Engineer: An asparagine on one of the target's helices meets side chains from several parts of our nanobody. The target is a phage protein, and both chains are numbered sequentially, without an antibody scheme.

Target: MKKDKIVLFIDGKEETFERDLAKNPLNLTDYTNAGYLTYASANFNKKEEIKPKDVDNIMEANIKFIVAYFQNQFTYDQCKNGLNPAFMNVLLPKLLEKAQGVVGGEEFPKK

Starting nanobody: QVQLQESGGGLVQAGGSLRLSCAASGSISSILSMGWYRQAPGKQRELLASILRSGVISYADSVKDRFTISRDNAKNTVYLQINSLKPEDTAVYYCNSIGWADPDTVKKYWGQGTQVTVSS

Co-folded model of the target and the binder:
Amino acid sequence: MKKDKIVLFIDGKEETFERDLAKNPLNLTDYTNAGYLTYASANFNKKEEIKPKDVDNIMEANIKFIVAYFQNQFTYDQCKNGLNPAFMNVLLPKLLEKAQGVVGGEEFPKK
Amino acid sequence: QVQLQESGGGLVQAGGSLRLSCAASGSISSILSMGWYRQAPGKQRELLASILRSGVISYADSVKDRFTISRDNAKNTVYLQINSLKPEDTAVYYCNSIGWADPDTVKKYWGQGTQVTVSS
């Protein structure tokens, strides 16, 4: 089982946080949170007129998903202020794919 | 200002596949989202798939098992792989982007559209 990692800049230094899927397996909460984020994304794209607040709201949804995925080991504000945007763009799609039940073709052990 | 150039449409037999491409140019850093719509004659324009700058992807329920959106950030291009095509998929397919036009204004930009025609 792989460990998922995130690096946040907190209080002047880089801090690494992990989710070990062997110890904290993906569950239906992760699935539901991923579903909400994809639903929010679709609604953002469907809006006839998009306002700056809508941009804020979708960014908030992205951050909330990340915080929940890493089981609240860090706060919303720590994530928002400490996550490198380029890293988010690589990390977030991978986490969503896992939470939605797609794991790069690998089979999970039964139990 | 963002310009979108679509390609990859055409005539295909039912059961076939096409890969649509949409290359973005101009104010690339202002883009927040890219997506694909389609519109058949007499029908409402339908959002099929989207990808946020953050990489979050969503699909319409009607196509999620047959269509795949992807992107190549180095080329500023998004793709729509459309598989198992049916005559009812016949439509003009539009690429769109959502982005900042200025610090206070978000706008949608549209490509010219590319025709996909599925014959039985």
């Amino acid at each position: 089982m792989k460990k998922d990692k995130i690096v946040l800049f907190i209080d002047g230094k880089e801090e690494t946080f992990e989710r070990d899927l062997a110890k904290n397996p993906l569950n239906l909460t992760d699935y539901t949170n991923a579903g909400y984020l994809t639903y929010a994304s679709a609604n953002f794209n469907k809006k006839e007129e998009i306002k700056p607040k809508d941009v804020d709201n979708i960014m908030e949804a992205n951050i909330k998903f990340i915080v929940a995925y890493f089981q609240n080991q860090f706060t919303y504000d720590q994530c928002k202020n400490g996550l490198n945007p380029a890293f988010m763009n690589v990390l977030l799609p991978k986490l969503l794919e896992k939470a939605q039940g797609v794991v790069g073709g690998e089979e999970f052990p039964k139990k | 200002q963002v310009q979108l150039q679509e390609s990859g449409g055409g005539l295909v037999q039912a059961g076939g596949s096409l890969r649509l491409s949409c290359a973005a140019s101009g104010s690339i850093s202002s883009i927040l989202s890219m997506g694909w719509y389609r519109q058949a004659p007499g029908k409402q324009r339908e959002l099929l798939a989207s990808i946020l700058r953050s990489g979050v992807i969503s699909y319409a329920d009607s196509v999620k098992d047959r269509f795949t959106i992807s992107r190549d950030n180095a080329k500023n291009t998004v793709y729509l792989q459309i598989n198992s095509l049916k005559p009812e998929d016949t439509a003009v397919y539009y690429c769109n982007s959502i982005g900042w036009a200025d610090p206070d204004t978000v706008k949608k930009y549209w490509g010219q559209g590319t025709q996909v025609t599925v014959s039985s």

What surrounds that asparagine?

Analyst: The target's Asn45 hydrogen-bonds with the binder's Ser33 and Ser50, and its backbone with Tyr37 and Lys108. On one side, CDR1 and CDR3 cover a nonpolar patch formed by the target's Phe44, Ile50, Pro52 and Val55. On the other, CDR2 reaches target Leu37, Asn62, Leu92 and Leu96. All structures and binding changes here are computed, not measured in a lab.

Engineer: Gain, loss or no change from D104W, in the binder's CDR3?

Analyst: A predicted loss. Asp104 only grazes target Pro52, and tryptophan does no more. The contacts don't explain the drop, though exposing a large ring in place of a charge may be unfavorable. The starting design remains the current lead.

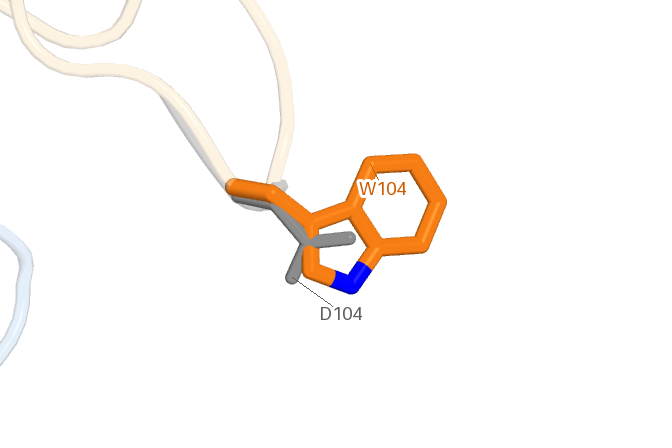
D104W, with no target residue near enough to draw; close-ups show old side chains in gray, new ones in orange and target residues in blue. Throughout, dashed lines are the polar contacts of just the one model drawn; some don't hold up in repeat predictions, and the text doesn't count them.

Engineer: Does binding get worse or better with L32F in CDR1 plus S54E, I57F and S58R in CDR2?

Analyst: Much worse, most likely. In the current lead, Leu32 rests against target Val55, Ser54 hydrogen-bonds to target Asn62, Ile57 brushes target Thr38, and Ser58 meets target Ala42. Every replacement is larger, so crowding is plausible, but this candidate has no reliable placement to inspect.

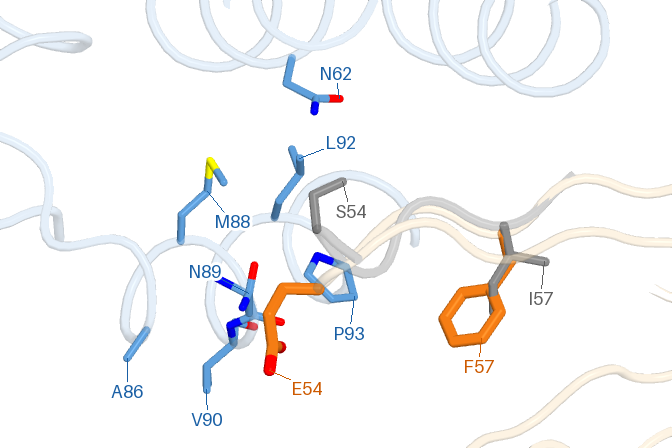
S54E and I57F laid onto the earlier pose, with target residues including Asn62, Met88, Asn89 and Leu92.

Engineer: What consequence do S33D in CDR1 and S54D in CDR2 have?

Analyst: Predicted binding becomes far weaker, with no dependable bound arrangement. The serines hydrogen-bond to target Asn45 and Asn62, respectively. Aspartate cannot donate a hydrogen bond as a hydroxyl can, and its charge is costly to bury, which could matter at either position.

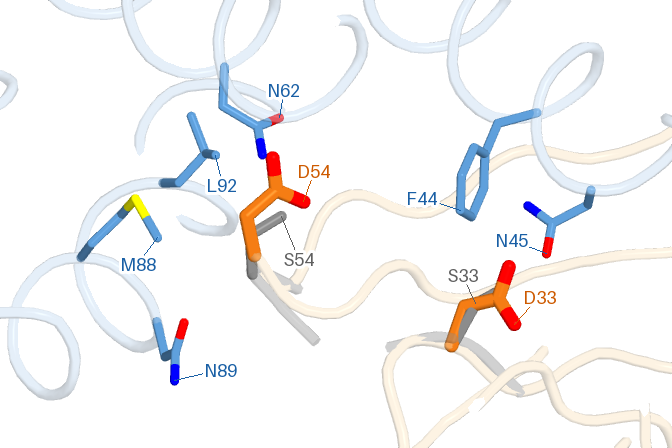
S33D and S54D overlaid on the earlier pose, near target Phe44, Asn45 and Asn62.

Engineer: Is binding worse or better with V56M, in CDR2?

Analyst: Far worse, as modelled. Val56 nestles among the target's Leu37, Leu92 and Leu96. Methionine loses Leu92 and extends toward target Thr38 and Ser41. I infer that this leucine cluster suits a compact, branched side chain better than a long, flexible one.

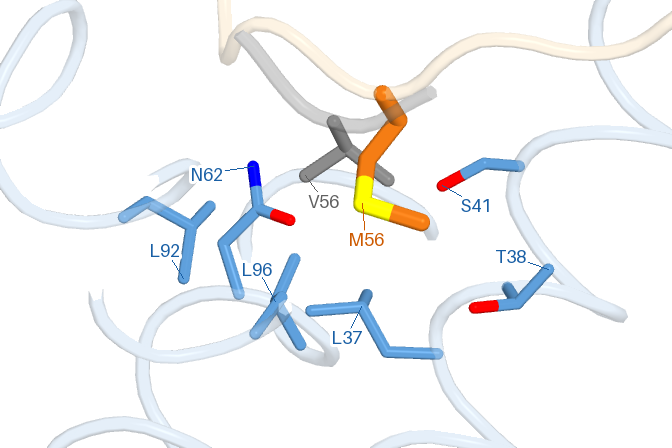
V56M among target Leu37, Thr38, Ser41, Leu92 and Leu96.

Engineer: What is the impact of G55N, next door, on binding strength?

Analyst: Computed strength is essentially unaffected. Gly55 skims target Pro93, while asparagine lies against it and hydrogen-bonds to the backbone of target Asn89. The new bond may only repay the cost of displacing water. The current lead stays.

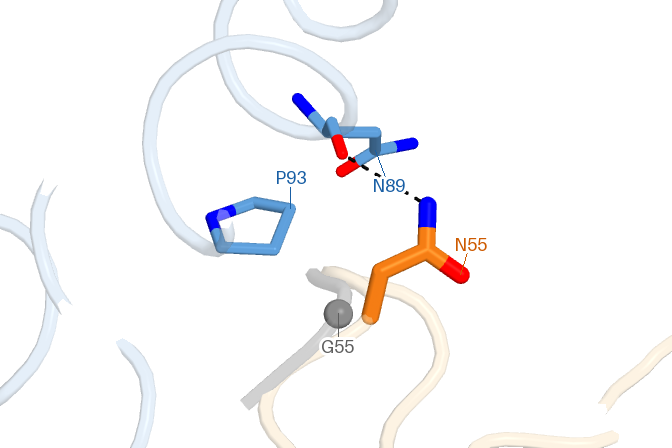
G55N beside target Asn89 and Pro93.

Engineer: Gain, loss or no change from R53Q, also in CDR2?

Analyst: No real change is predicted. Arginine and glutamine both make only glancing contact with target Asn89, so the positive charge seems to contribute little. The edit isn't kept.

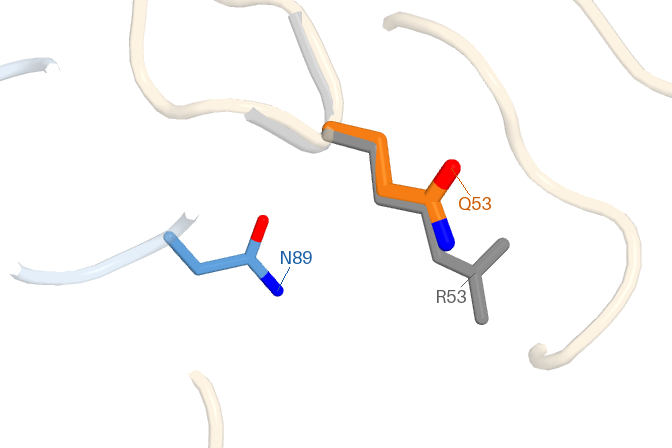
R53Q near target Asn89.

Engineer: Does binding get worse or better with L32F together with V106I in CDR3?

Analyst: Worse, most likely. Phe32 keeps leucine's contact with target Val55 and adds target Phe44 and Ile58. Ile106 keeps valine's contact with target Ile50 and adds target Lys51, Pro52 and Val55. Touching more doesn't guarantee a better fit, and the contacts don't reveal which edit is costly.

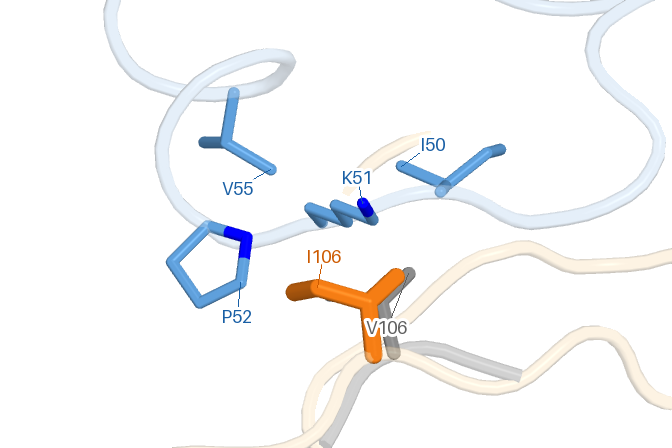
V106I beside target Ile50, Lys51, Pro52 and Val55.

Engineer: What follows from R53K and S54I in CDR2, with I98V and D104L in CDR3?

Analyst: Binding is expected to become much weaker, and the candidate's position on the target is uncertain. Arg53 and Asp104 are peripheral. But isoleucine cannot replace Ser54's hydrogen bond to target Asn62, and valine shortens Ile98, which fits against target Phe44, Asn45 and Ile50. Either could contribute.

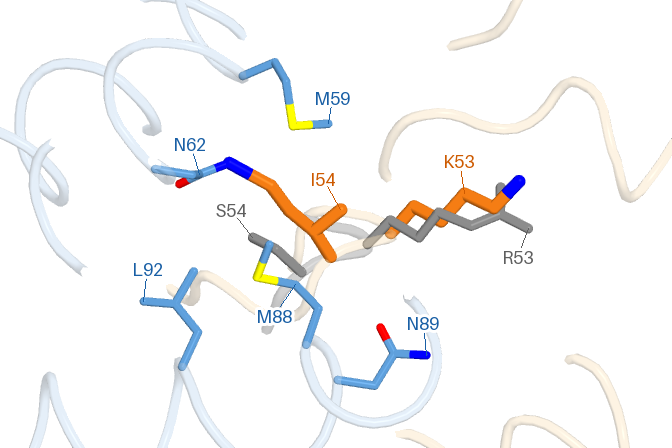
S54I and R53K near target Met59, Asn62, Met88, Asn89 and Leu92.

Engineer: Is binding worse or better with L52G, S54G, G55H and V106P?

Analyst: Far worse in the prediction, which finds no trustworthy docking. The glycines remove Leu52's contact with target Ser41, Phe44 and Ile58, along with Ser54's hydroxyl, and may loosen CDR2. Histidine adds bulk near target Pro93, while proline constrains CDR3 beside target Ile50. These effects can't be separated.

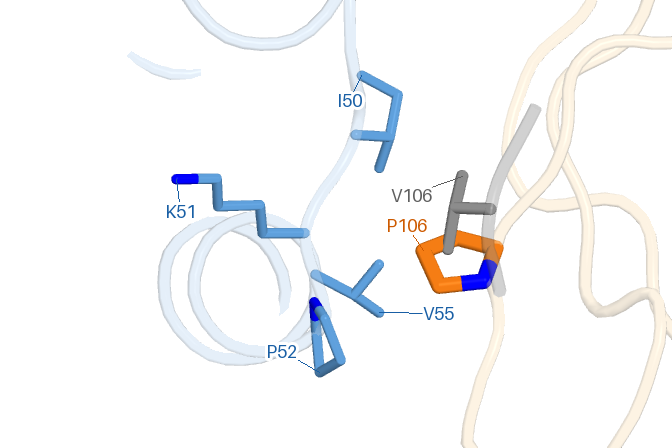
V106P with target Ile50, Lys51, Pro52 and Val55.

Engineer: What is the impact of V106Y alone?

Analyst: Predicted binding strength decreases sharply. Tyrosine spreads beyond target Ile50 onto Lys51, Pro52 and Val55, while the binder's Trp100 loses its hold on that same proline and valine. The new ring appears to displace a neighbor that already covers the patch well.

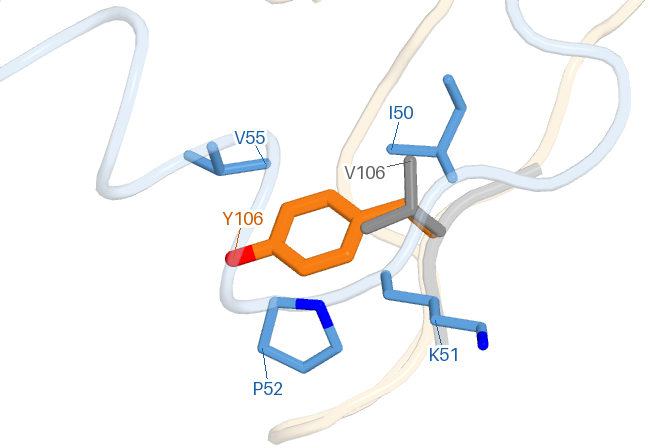
V106Y against target Ile50, Lys51, Pro52 and Val55.

Engineer: Gain, loss or no change from L52P with R53S?

Analyst: A large computed loss. Pro52 in the binder keeps no stable contact, giving up leucine's seat against target Ser41, Phe44 and Ile58. The backbone of Ser53 now hydrogen-bonds to target Asn89, as does that of Ser54. This suggests a rearranged loop whose new bonds don't compensate for the lost nonpolar contact, though neither edit is isolated.

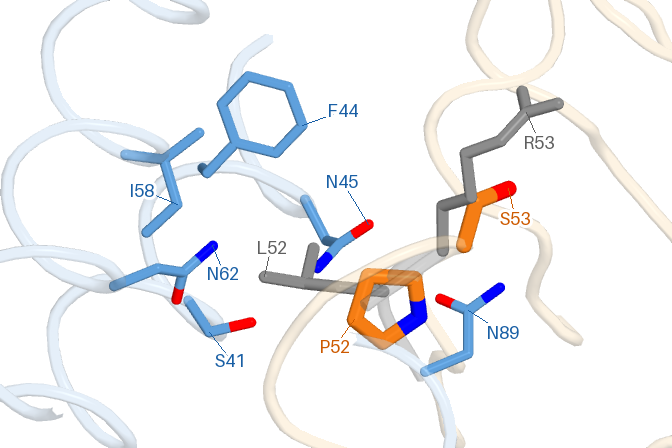
L52P and R53S with target Ser41, Phe44, Ile58 and Asn89.

Engineer: Does binding get worse or better with S54T?

Analyst: Better, most likely. Threonine preserves serine's hydrogen bond to target Asn62 and also fits against that residue and target Met88. Its extra methyl group probably fills spare room without sacrificing the hydroxyl. This candidate becomes the current lead.

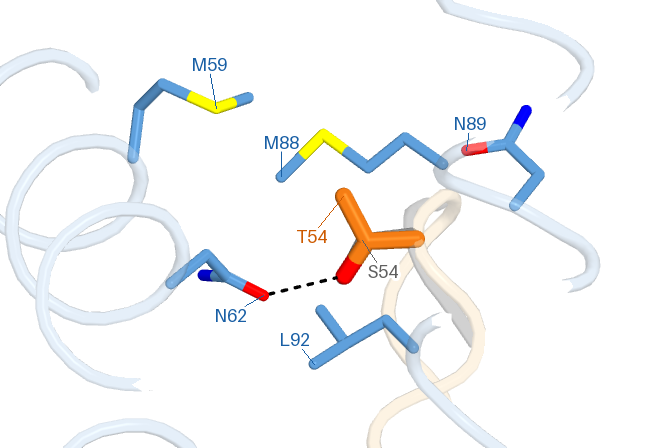
S54T among target Met59, Asn62, Met88, Asn89 and Leu92.

Engineer: What consequence does S50I, at the start of CDR2, have?

Analyst: Next to none; predicted binding is about unchanged. Isoleucine gives up the hydrogen bond to target Asn45 but lies against it and target Ser41. The binder's Tyr37 gains a bond to the Asn45 side chain. Contact with target Phe44 passes from the binder's Leu52 to Ser33, and contact with target Ala42 from Ser58 to Leu47. These exchanges seem to cancel, and the edit isn't kept.

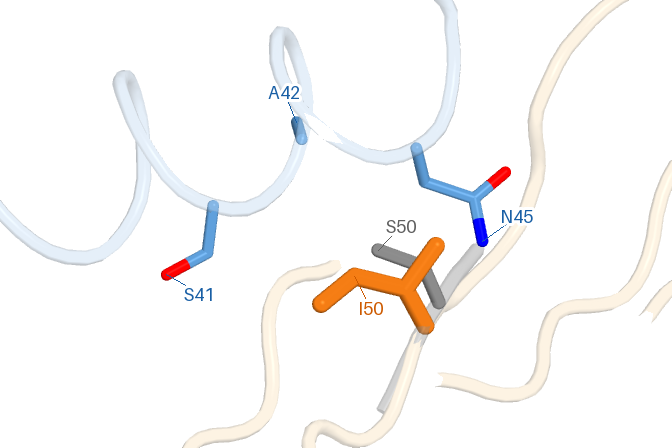
S50I beside target Ser41, Ala42 and Asn45.

Engineer: Is binding worse or better with R53Y, S58N, I98M and V106H?

Analyst: Much worse, by prediction, with no convincing placement. In the current lead, Arg53 is marginal, Ser58 bonds to the backbone of target Thr38, and Ile98 and Val106 flank target Ile50. Exchanging that branched pair for flexible methionine and polar histidine may spoil the fit, but the CDR2 edits could also be responsible.

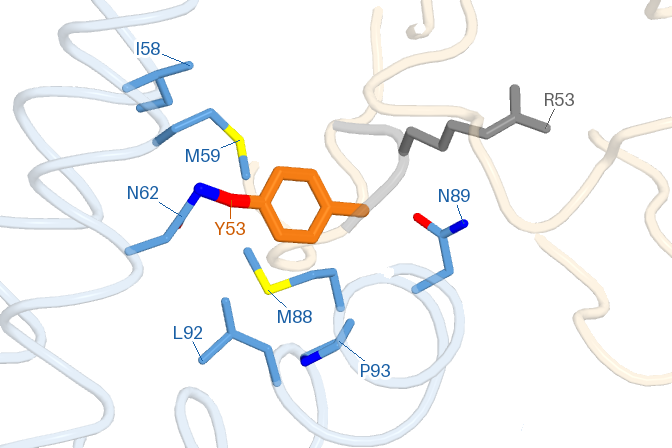
R53Y with target residues including Ile58, Met59, Asn62 and Asn89.

Engineer: What is the impact of T54A, G55S, I57Y and D104R?

Analyst: Modelled binding strength falls steeply. Ala54 loses the hydrogen bond to target Asn62 and only skims its surroundings. Ser55 settles closer against target Pro93, Tyr57 gains a bond to target Glu97 where isoleucine made only faint contacts, and Arg104 stays as peripheral as aspartate. The missing hydroxyl at 54 is a likely suspect, although it isn't isolated here.

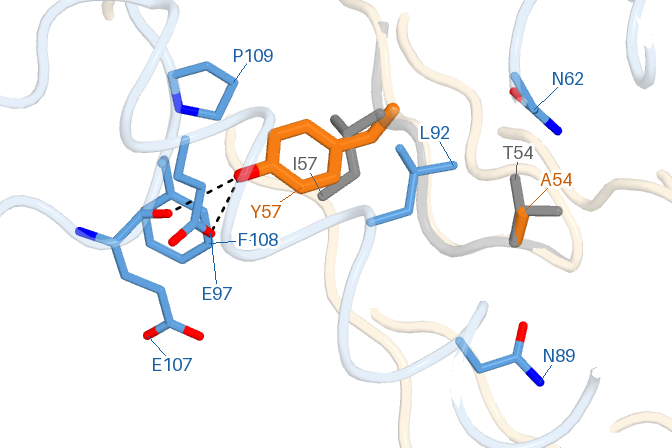
T54A and I57Y with target residues including Asn62, Asn89, Leu92 and Glu97.

Engineer: Gain, loss or no change from S50Q, L52V, G55E and I57L, all in CDR2?

Analyst: A heavy predicted loss, and the complex is too uncertain to read. Glutamine may crowd target Asn45 where serine fits, and valine may fall short of Leu52's partners, target Ser41 and Ile58. Glutamate brings charge near target Pro93, while Leu57 replaces a residue with little contact. No single edit can be blamed.

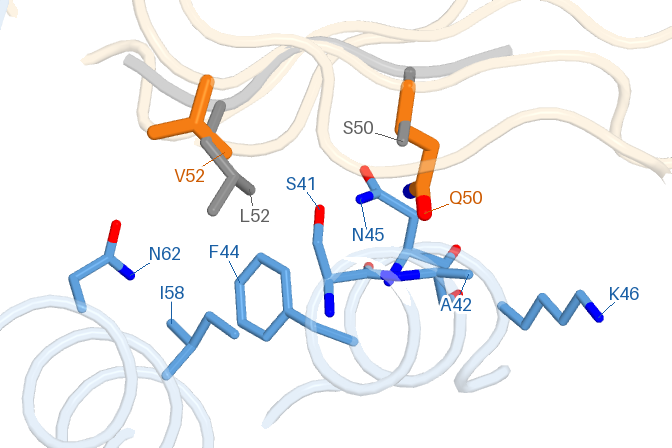
L52V and S50Q placed on the earlier pose, near target Ser41, Phe44, Asn45 and Ile58.

Engineer: Does binding get worse or better with L32I and S50V?

Analyst: Better, most likely. Ile32 retains leucine's contact with target Val55 and adds target Phe44. Val50 rests against target Asn45 without serine's hydrogen bond, and the neighbors shift as they do with S50I, including Tyr37's added bond to Asn45. Modest branched side chains may fit this region well, but the credit can't be divided. Both edits enter the current lead.

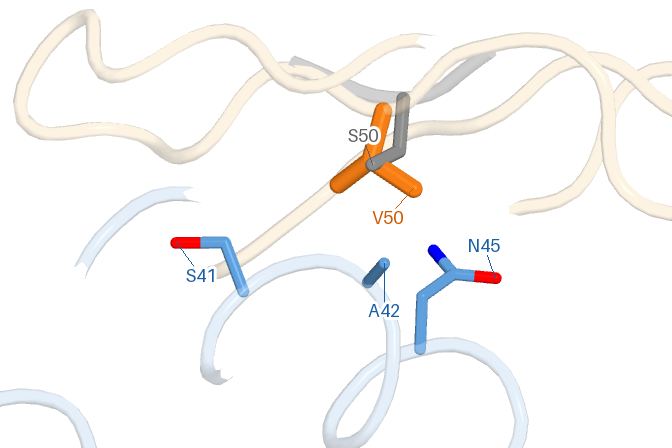
S50V beside target Ser41, Ala42 and Asn45.

Engineer: What consequence do M34E in CDR1 and V50S, G55N and S58F in CDR2 have?

Analyst: Predicted binding becomes stronger, and this candidate takes over as the current lead. Glu34, like methionine, hardly reaches target Asn45. The restored Ser50 touches Asn45 without regaining its hydrogen bond. Asn55 again meets target Pro93 and bonds to the backbone of target Asn89. Phe58 trades serine's contacts with target Thr38 for a position against target Ala42, while Thr54 loses a contact with target Met59. Alanine's small side chain may leave room for the ring, but the gain belongs to the combination; G55N alone is neutral in the starting design.

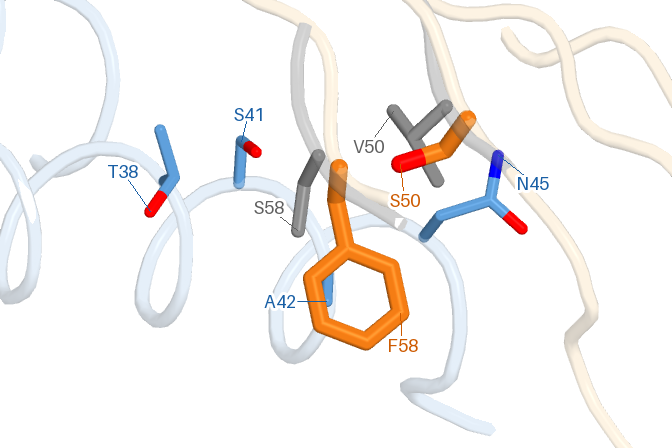
S58F and V50S with target Thr38, Ser41, Ala42 and Asn45.

Engineer: Which design comes out best overall?

Analyst: That last candidate, which differs from the start by L32I, M34E, S54T, G55N and S58F. Its modelled interface is confident, and its predicted binding is far better than the starting design's.

Final nanobody: QVQLQESGGGLVQAGGSLRLSCAASGSISSIISEGWYRQAPGKQRELLASILRTNVIFYADSVKDRFTISRDNAKNTVYLQINSLKPEDTAVYYCNSIGWADPDTVKKYWGQGTQVTVSS

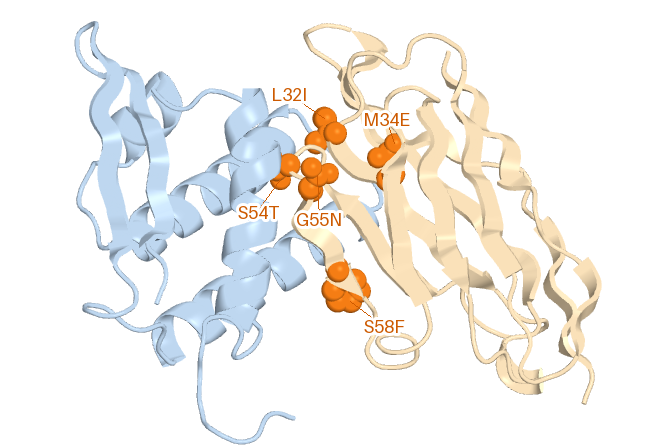
The final complex, with the target in pale blue, the binder in pale orange and side chains that differ from the start as orange spheres.

Engineer: So what does this target want from a binder?

Analyst: The predictions favor surrounding target Asn45 with hydrogen-bond partners, here the binder's Ser33, Tyr37, Asn96 and Lys108. Binder position 50 is more forgiving, accommodating serine, valine or isoleucine. The target's nonpolar patch at Phe44, Ile50, Pro52 and Val55 suits the branched Ile32, Ile98 and Val106, with Trp100 as the large ring.

In CDR2, the predictions favor leucine at 52 against target Ser41 and Ile58, compact valine at 56 in the target's leucine cluster, and a small hydroxyl-bearing residue at 54 facing target Asn62. Threonine there is the only edit that improves predicted binding on its own. Asn55 and Phe58 fit as part of the best combination.

They argue against methionine at 56, tyrosine at 106 and tryptophan at 104. Less certainly, since those edits come in groups, they discourage shrinking Leu52, removing the hydroxyl at 54 or placing charge at 33 or 54. Extra contacts are no reason by themselves to keep an edit, especially when they displace a well-seated neighbor.